Student: Which surface of the target does this binder cover?

Tutor: The target is an NTPase from Spirochaetota, possibly a single domain of it. The 70-residue minibinder covers a strand near the end of the chain, a neighbouring helix and the loop between them. All structures and binding changes here are computed predictions, not measurements.

Student: The target sequence is: MFNKLTLIVSPIGGGKTRYLSNLNLPSPHCGVVTSSNIEKTIYHIKDLAGGEERLLLSEAYLPNARRFGRFFVLEETFDWANERIISNLEASKAVVFDEIGRIEIEGWGLKSSFLKALRTPAIEIYAAVRDTLLDQVLKTFDLEERIARIMHL

The starting binder is: NIVEFTLEQINRKFKAFLARYEREEGKILTPGQAKEARRKFISYFLEYPDDPERVFEKTVEFTKAYIASQ

Computed backbone of the complex, before any changes:
């Protein structure tokens, strides 16, 4: 029935990914983390349960990509990430969403796996949210009465 | 400088907000109004954790604007 949602809130570059990587998460756990090159022009997303990493988005043109701001975003990589997360939720004690942000607010990205996690009993959910988007994330996903814990870095 | 709050702490602080709002504004919020106010309260509280007066003032400002827009 009830799960435990922890929101990790910070400004851009405020250490959310580092904070999440240093958590002692209940085992087994699933989820995703993103990483970028130094210039922040290319991002990859890594499936925590399986360890596979895939290209997610780039400032350089990518075929079959969806435009989002200055980036070309591979929807197929999001589809893969969502499938990996959803397929592991029932077997996991914790799930990590390295960012719930503008893409999810607009109705895609990791939205489907995040919604499924919110409906998964007995799982601990850790979701990173940019401080400027907190209000919209709370509203979009109806979280203002179900947050178990909130951290501002 | 990490700020952390549990659901219990948020609920207690927001209950105090509602009680003070009733005292100072003379109104009890409807469930829908309270839900909107709670959302903004959480955001402001995290932004100004050491300034409860500012959190109150900004949440009241939002709440009045929200009610007026209905």
């Amino acid at each position: 029935m009830f799960n435990k949602l922890t929101l990790i809130v910070s400004p851009i570059g405020g250490g959310k990914t580092r904070y999440l990587s240093n958590l002692n998460l209940p085992s087994p756990h699933c989820g995703v983390v993103t990483s970028s090159n130094i210039e922040k022009t290319i991002y990859h997303i890594k499936d925590l349960a399986g360890g596979e990493e895939r290209l997610l988005l780039s400032e350089a043109y990518l075929p079959n990509a969806r435009r989002f701001g200055r980036f070309f975003v591979l929807e197929e990589t999001f589809d893969w990430a969502n499938e990996r997360i959803i397929s592991n939720l029932e077997a996991s004690k914790a799930v990590v969403f390295d960012e719930i942000g503008r893409i999810e607010i607009e109705g895609w990205g990791l939205k489907s796996s995040f919604l499924k996690a919110l409906r998964t009993p007995a799982i601990e959910i850790y979701a990173a949210v940019r401080d400027t988007l907190l209000d919209q994330v709370l509203k979009t996903f109806d979280l203002e009465e179900r947050i178990a814990r909130i951290m501002h870095l | 400088n990490i700020v952390e709050f549990t659901l219990e702490q948020i609920n207690r602080k927001f209950k105090a907000f509602l009680a003070r709002y009733e005292r100072e504004e003379g109104k009890i919020l409807t469930p829908g109004q309270a839900k909107e106010a709670r959302r903004k309260f959480i955001s402001y509280f995290l932004e100004y954790p050491d300034d409860p007066e500012r959190v109150f003032e900004k949440t009241v400002e939002f709440t009045k604007a929200y009610i007026a827009s209905q």

We'll call the best design so far the template, and each step edits it. What does L7F do?

Tutor: It is predicted to be advantageous and enters the template. In the binder's first helix, leucine rests against the target's I147 and A148. Phenylalanine keeps the A148 packing and a backbone hydrogen bond to that residue, but loses I147. Elsewhere, binder K40 gains a salt bridge with target D135, which may contribute.

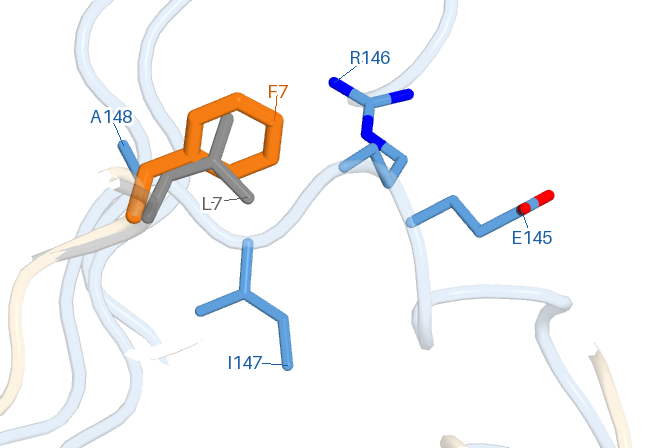
L7F beside target E145, R146, I147 and A148, with the old side chain gray, the new one orange and target residues blue. Throughout, dashed lines are the polar contacts of just the one model drawn; the text counts only contacts that most of the models share.

Student: What about K35H, in the binder's second helix?

Tutor: This variant is expected to be a much weaker binder. Histidine still touches target E144, but lysine's salt bridge with target D142 disappears. A shorter, mostly neutral side chain probably suits this acidic loop poorly.

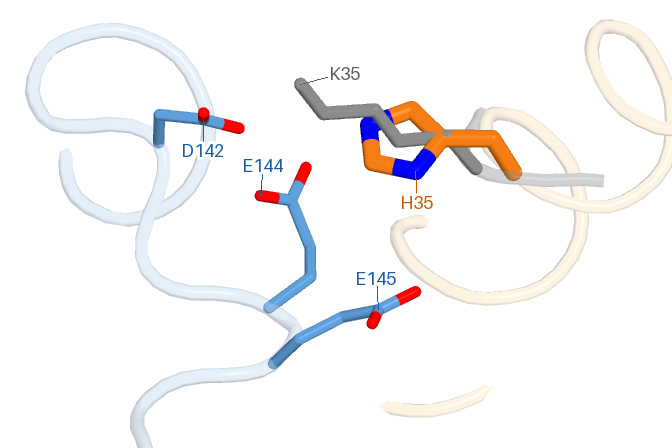
K35H with target D142, E144 and E145.

Student: And R39E, one turn along?

Tutor: It is predicted to be severely damaging. Arginine lies against target D135, L138, K139 and E144, forming a salt bridge with D135. Glutamate might be repelled by the two acids, but the variant cannot be placed reliably, so its contacts are unknown.

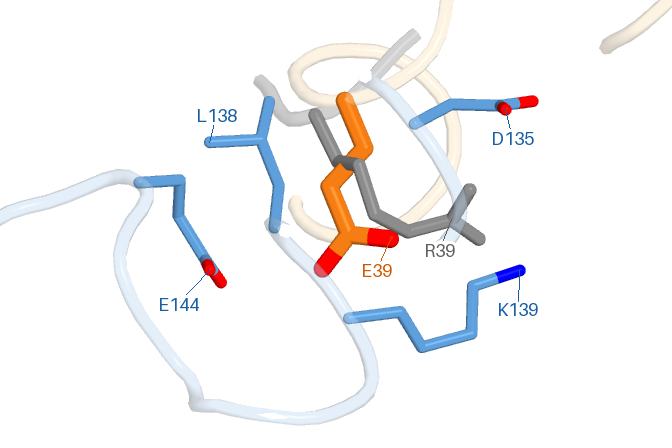
R39E with target D135, L138, K139 and E144.

Student: How does R39P fare?

Tutor: A far weaker binder is expected, again with no trustworthy placement. Proline cannot replace arginine's salt bridge, and because it lacks a backbone amide hydrogen, it may also disturb the helix.

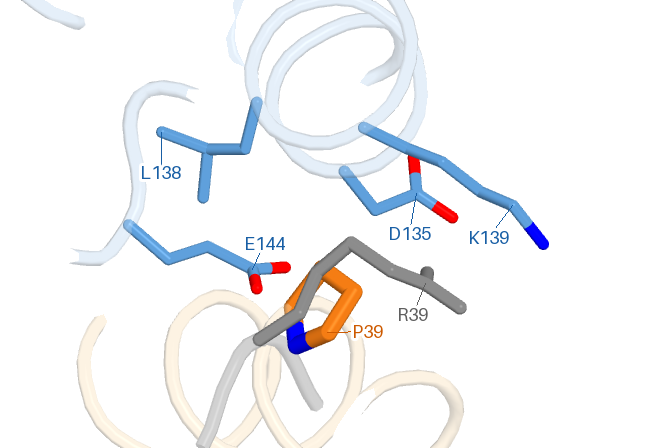
R39P with target D135, L138, K139 and E144.

Student: What happens next door with K40E?

Tutor: The edit is predicted to be highly damaging. Lysine's salt bridge with target D135 gives way to two negative charges close together, and binder R39 loses its own bridge to D135. That aspartate seems to need positive partners.

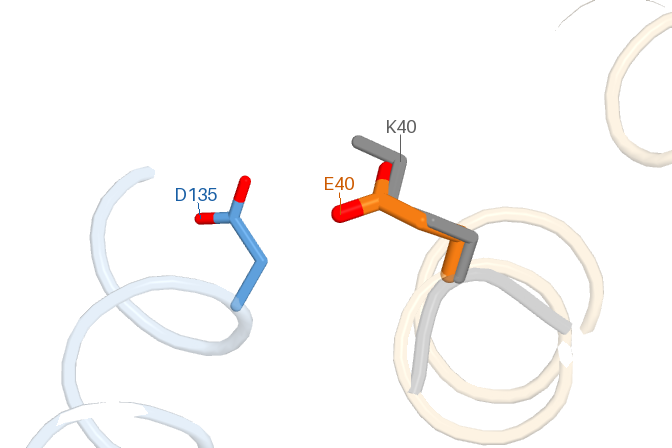
K40E with target D135.

Student: And L46Q, farther along this helix?

Tutor: That is expected to make a weaker binder. Leucine sits against target I150 and H152. Glutamine touches L134 and I150 and hydrogen-bonds to H152, but the new bond apparently fails to repay the cost of putting a polar amide on a largely hydrophobic patch.

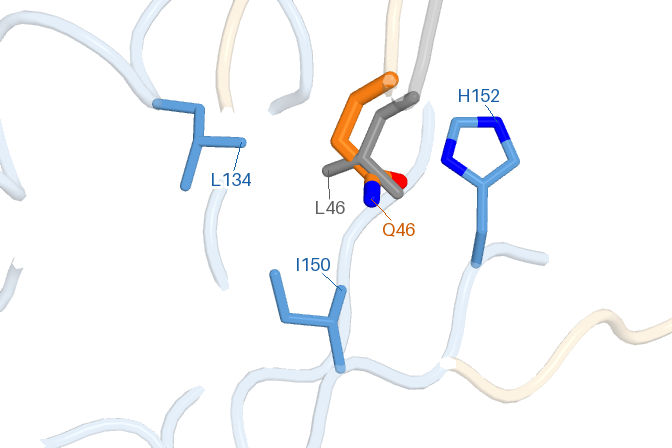
L46Q with target L134, I150 and H152.

Student: What does S43Y do?

Tutor: It is predicted to be tolerated, with no real change, so the template keeps serine. From the second helix, serine only grazes target D135, whereas tyrosine lies against both L134 and D135. More contact does not automatically help.

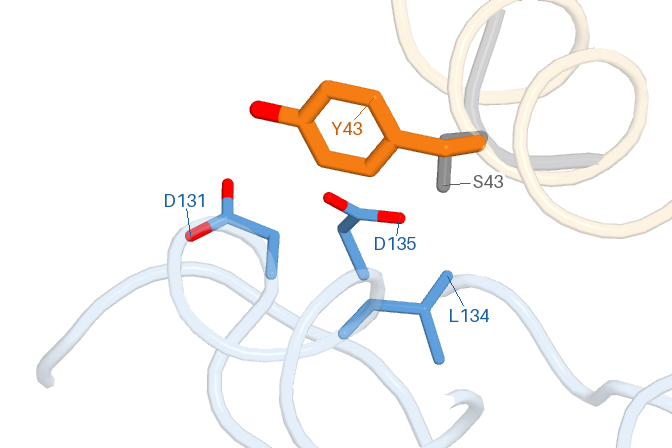
S43Y with target D131, L134 and D135.

Student: How about I42K, beside it?

Tutor: The result is expected to be a much weaker binder. Isoleucine nestles against target L138 and E144. Lysine instead pairs with D135, and the binder sits differently on the target. The hydrophobic contact probably helps hold the helix in place.

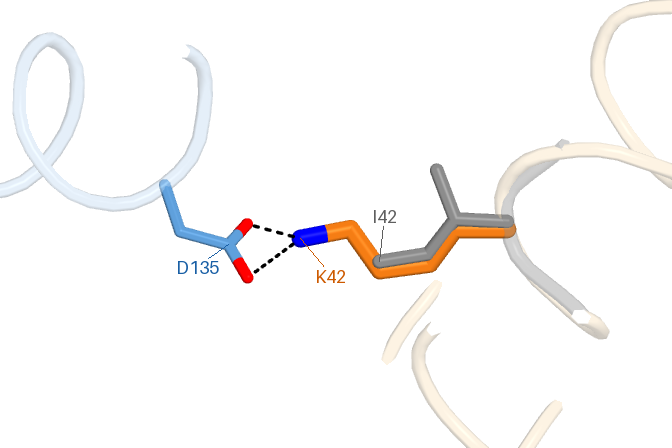
I42K with target D135, the old binder laid onto the new pose.

Student: What about R39V?

Tutor: It is predicted to be strongly damaging. Valine still touches target D135, L138 and E144, but loses the K139 contact and the D135 salt bridge. This suggests that packing alone cannot replace arginine's charge and reach.

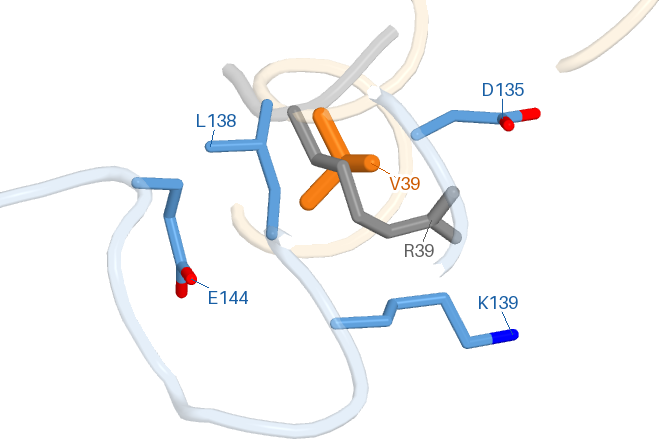
R39V with target D135, L138, K139 and E144.

Student: Back in the first helix, what does F7G do?

Tutor: This variant is expected to be a stronger binder and becomes the template. Phenylalanine's packing against target A148 goes, while the backbone hydrogen bond stays. A side chain appears unnecessary here, though the contacts don't explain why glycine outranks phenylalanine and phenylalanine outranks leucine.

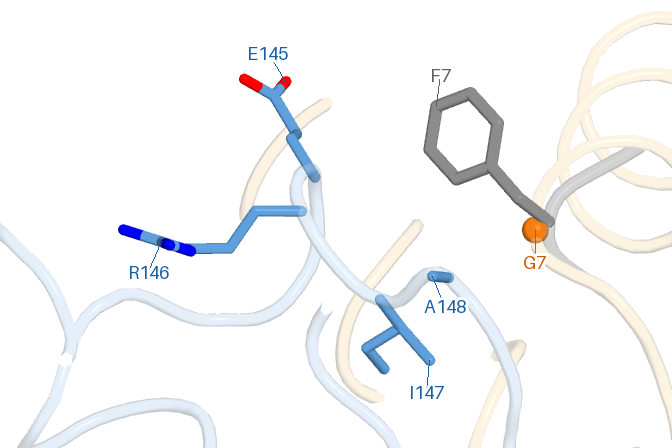
F7G with target E145, R146, I147 and A148.

Student: And E4Q, in the binder's strand?

Tutor: Predicted binding is essentially unchanged, and glutamate stays. Its salt bridge with target R149 becomes a hydrogen bond, and contact with M151 persists. A neutral polar partner seems to serve about as well as a charged one.

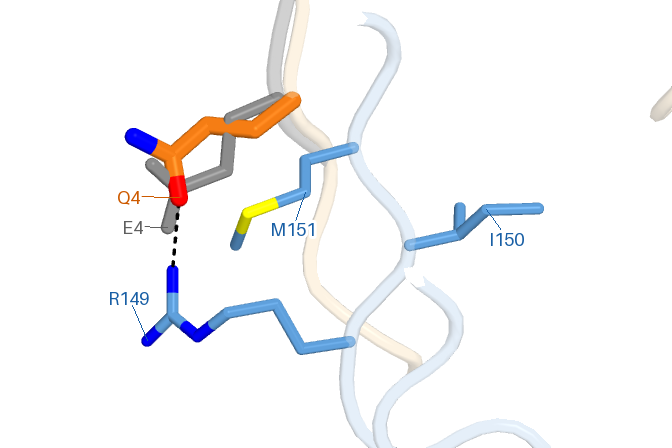
E4Q with target R149, I150 and M151.

Student: What comes of S43V?

Tutor: This step is predicted to be advantageous, and it is carried forward. In the current template, serine just brushes target L134, D135 and L138, while valine packs against L134 and D135. Tyrosine reaches the same pair without benefit, so a compact hydrophobic shape may be what counts, although the two edits are made on different templates.

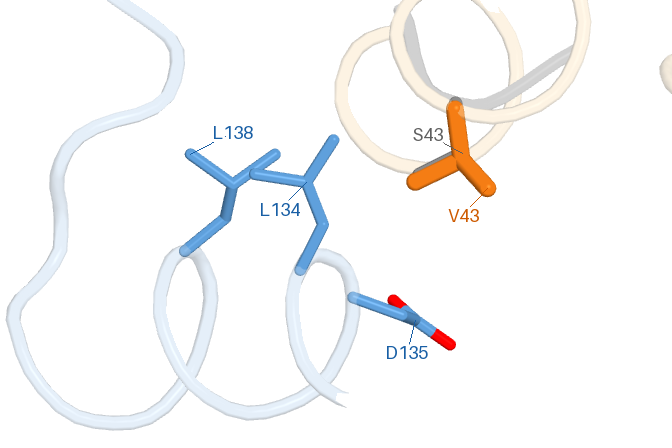
S43V with target L134, D135 and L138.

Student: How does V3M compare?

Tutor: It is predicted to be tolerated without gain, so valine remains. Either residue in the binder's strand makes a backbone hydrogen bond with target H152. Methionine adds packing against that histidine, to no evident effect.

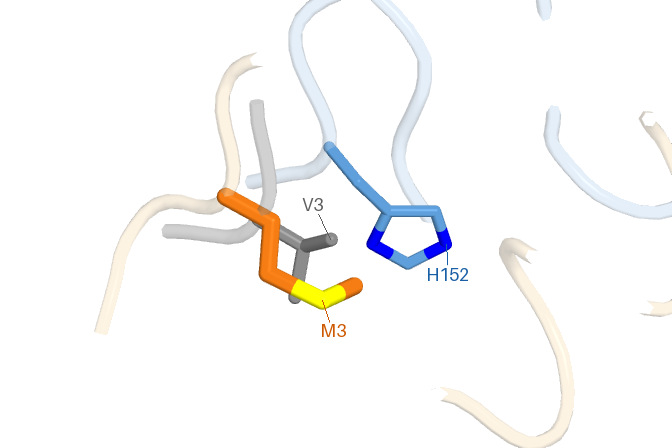
V3M with target H152.

Student: And Y48F?

Tutor: The variant is expected to bind about equally well and is not adopted. Neither ring at this binder loop position has a lasting contact with the target, which probably explains why the hydroxyl matters little.

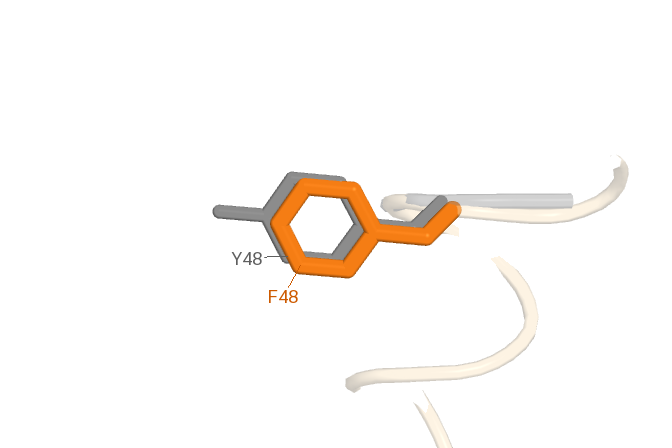
Y48F, with no target residue near enough to draw.

Student: What does F5G do in the strand?

Tutor: It is predicted to be tolerated, making little difference, and the template stays as it is. Glycine preserves phenylalanine's backbone hydrogen bond with target I150, while binder I42 picks up contact with target I147. The pairing here appears to rest on the backbone.

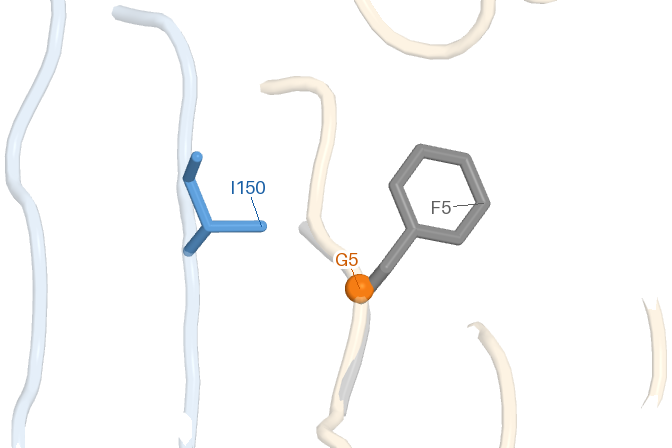
F5G with target I150.

Student: What about R39E on the present template?

Tutor: It is expected to be a far weaker binder here too. Arginine's salt bridge with target D135 and its contact with L138 are lost. Glutamate touches target K139 and E144, bringing its negative charge close to the latter's. A new salt bridge from binder K35 to E144 apparently cannot compensate.

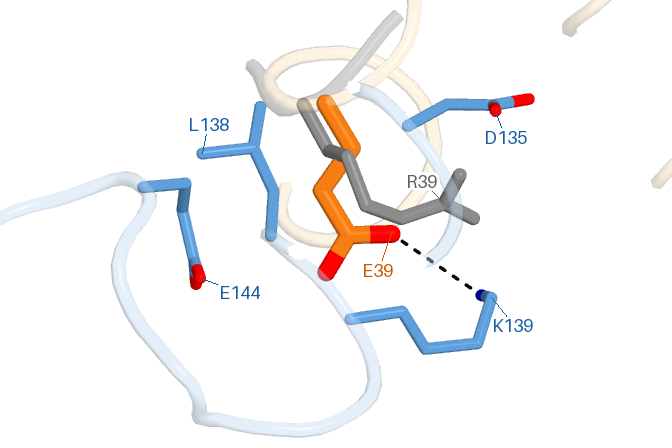
R39E with target D135, L138, K139 and E144.

Student: Which design ranks highest overall?

Tutor: The template carrying G7, reached through L7F and then F7G, together with S43V. It is expected to be a much stronger binder than the start.

Its sequence is: NIVEFTGEQINRKFKAFLARYEREEGKILTPGQAKEARRKFIVYFLEYPDDPERVFEKTVEFTKAYIASQ

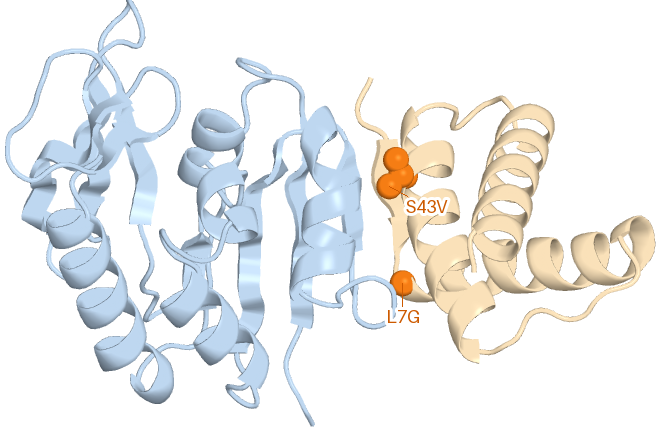
The whole final complex, with the target pale blue, the binder pale orange and side chains that differ from the start as orange spheres.

Student: So what does this target want from a binder?

Tutor: The predictions favor a helix that presents positive side chains to the target's acids: binder K35 to D142, and R39 and K40 to D135. Binder R38 also hydrogen-bonds to the backbone of target E144, though no edit tests it. Alongside these they favor hydrophobic side chains, with binder I42 on target L138, a compact V43 on L134 and D135, and L46 on I150 and H152.

Binder positions 3, 5 and 7 make backbone hydrogen bonds with target H152, I150 and A148. Glycine is the preferred residue of those tried at 7, while positions 3 to 5 each accept the edit tried there. The predictions disfavor removing the positive charge at 35 or 39, placing acids at 39 or 40, and putting lysine at 42 or glutamine at 46, where the target offers hydrophobic surface.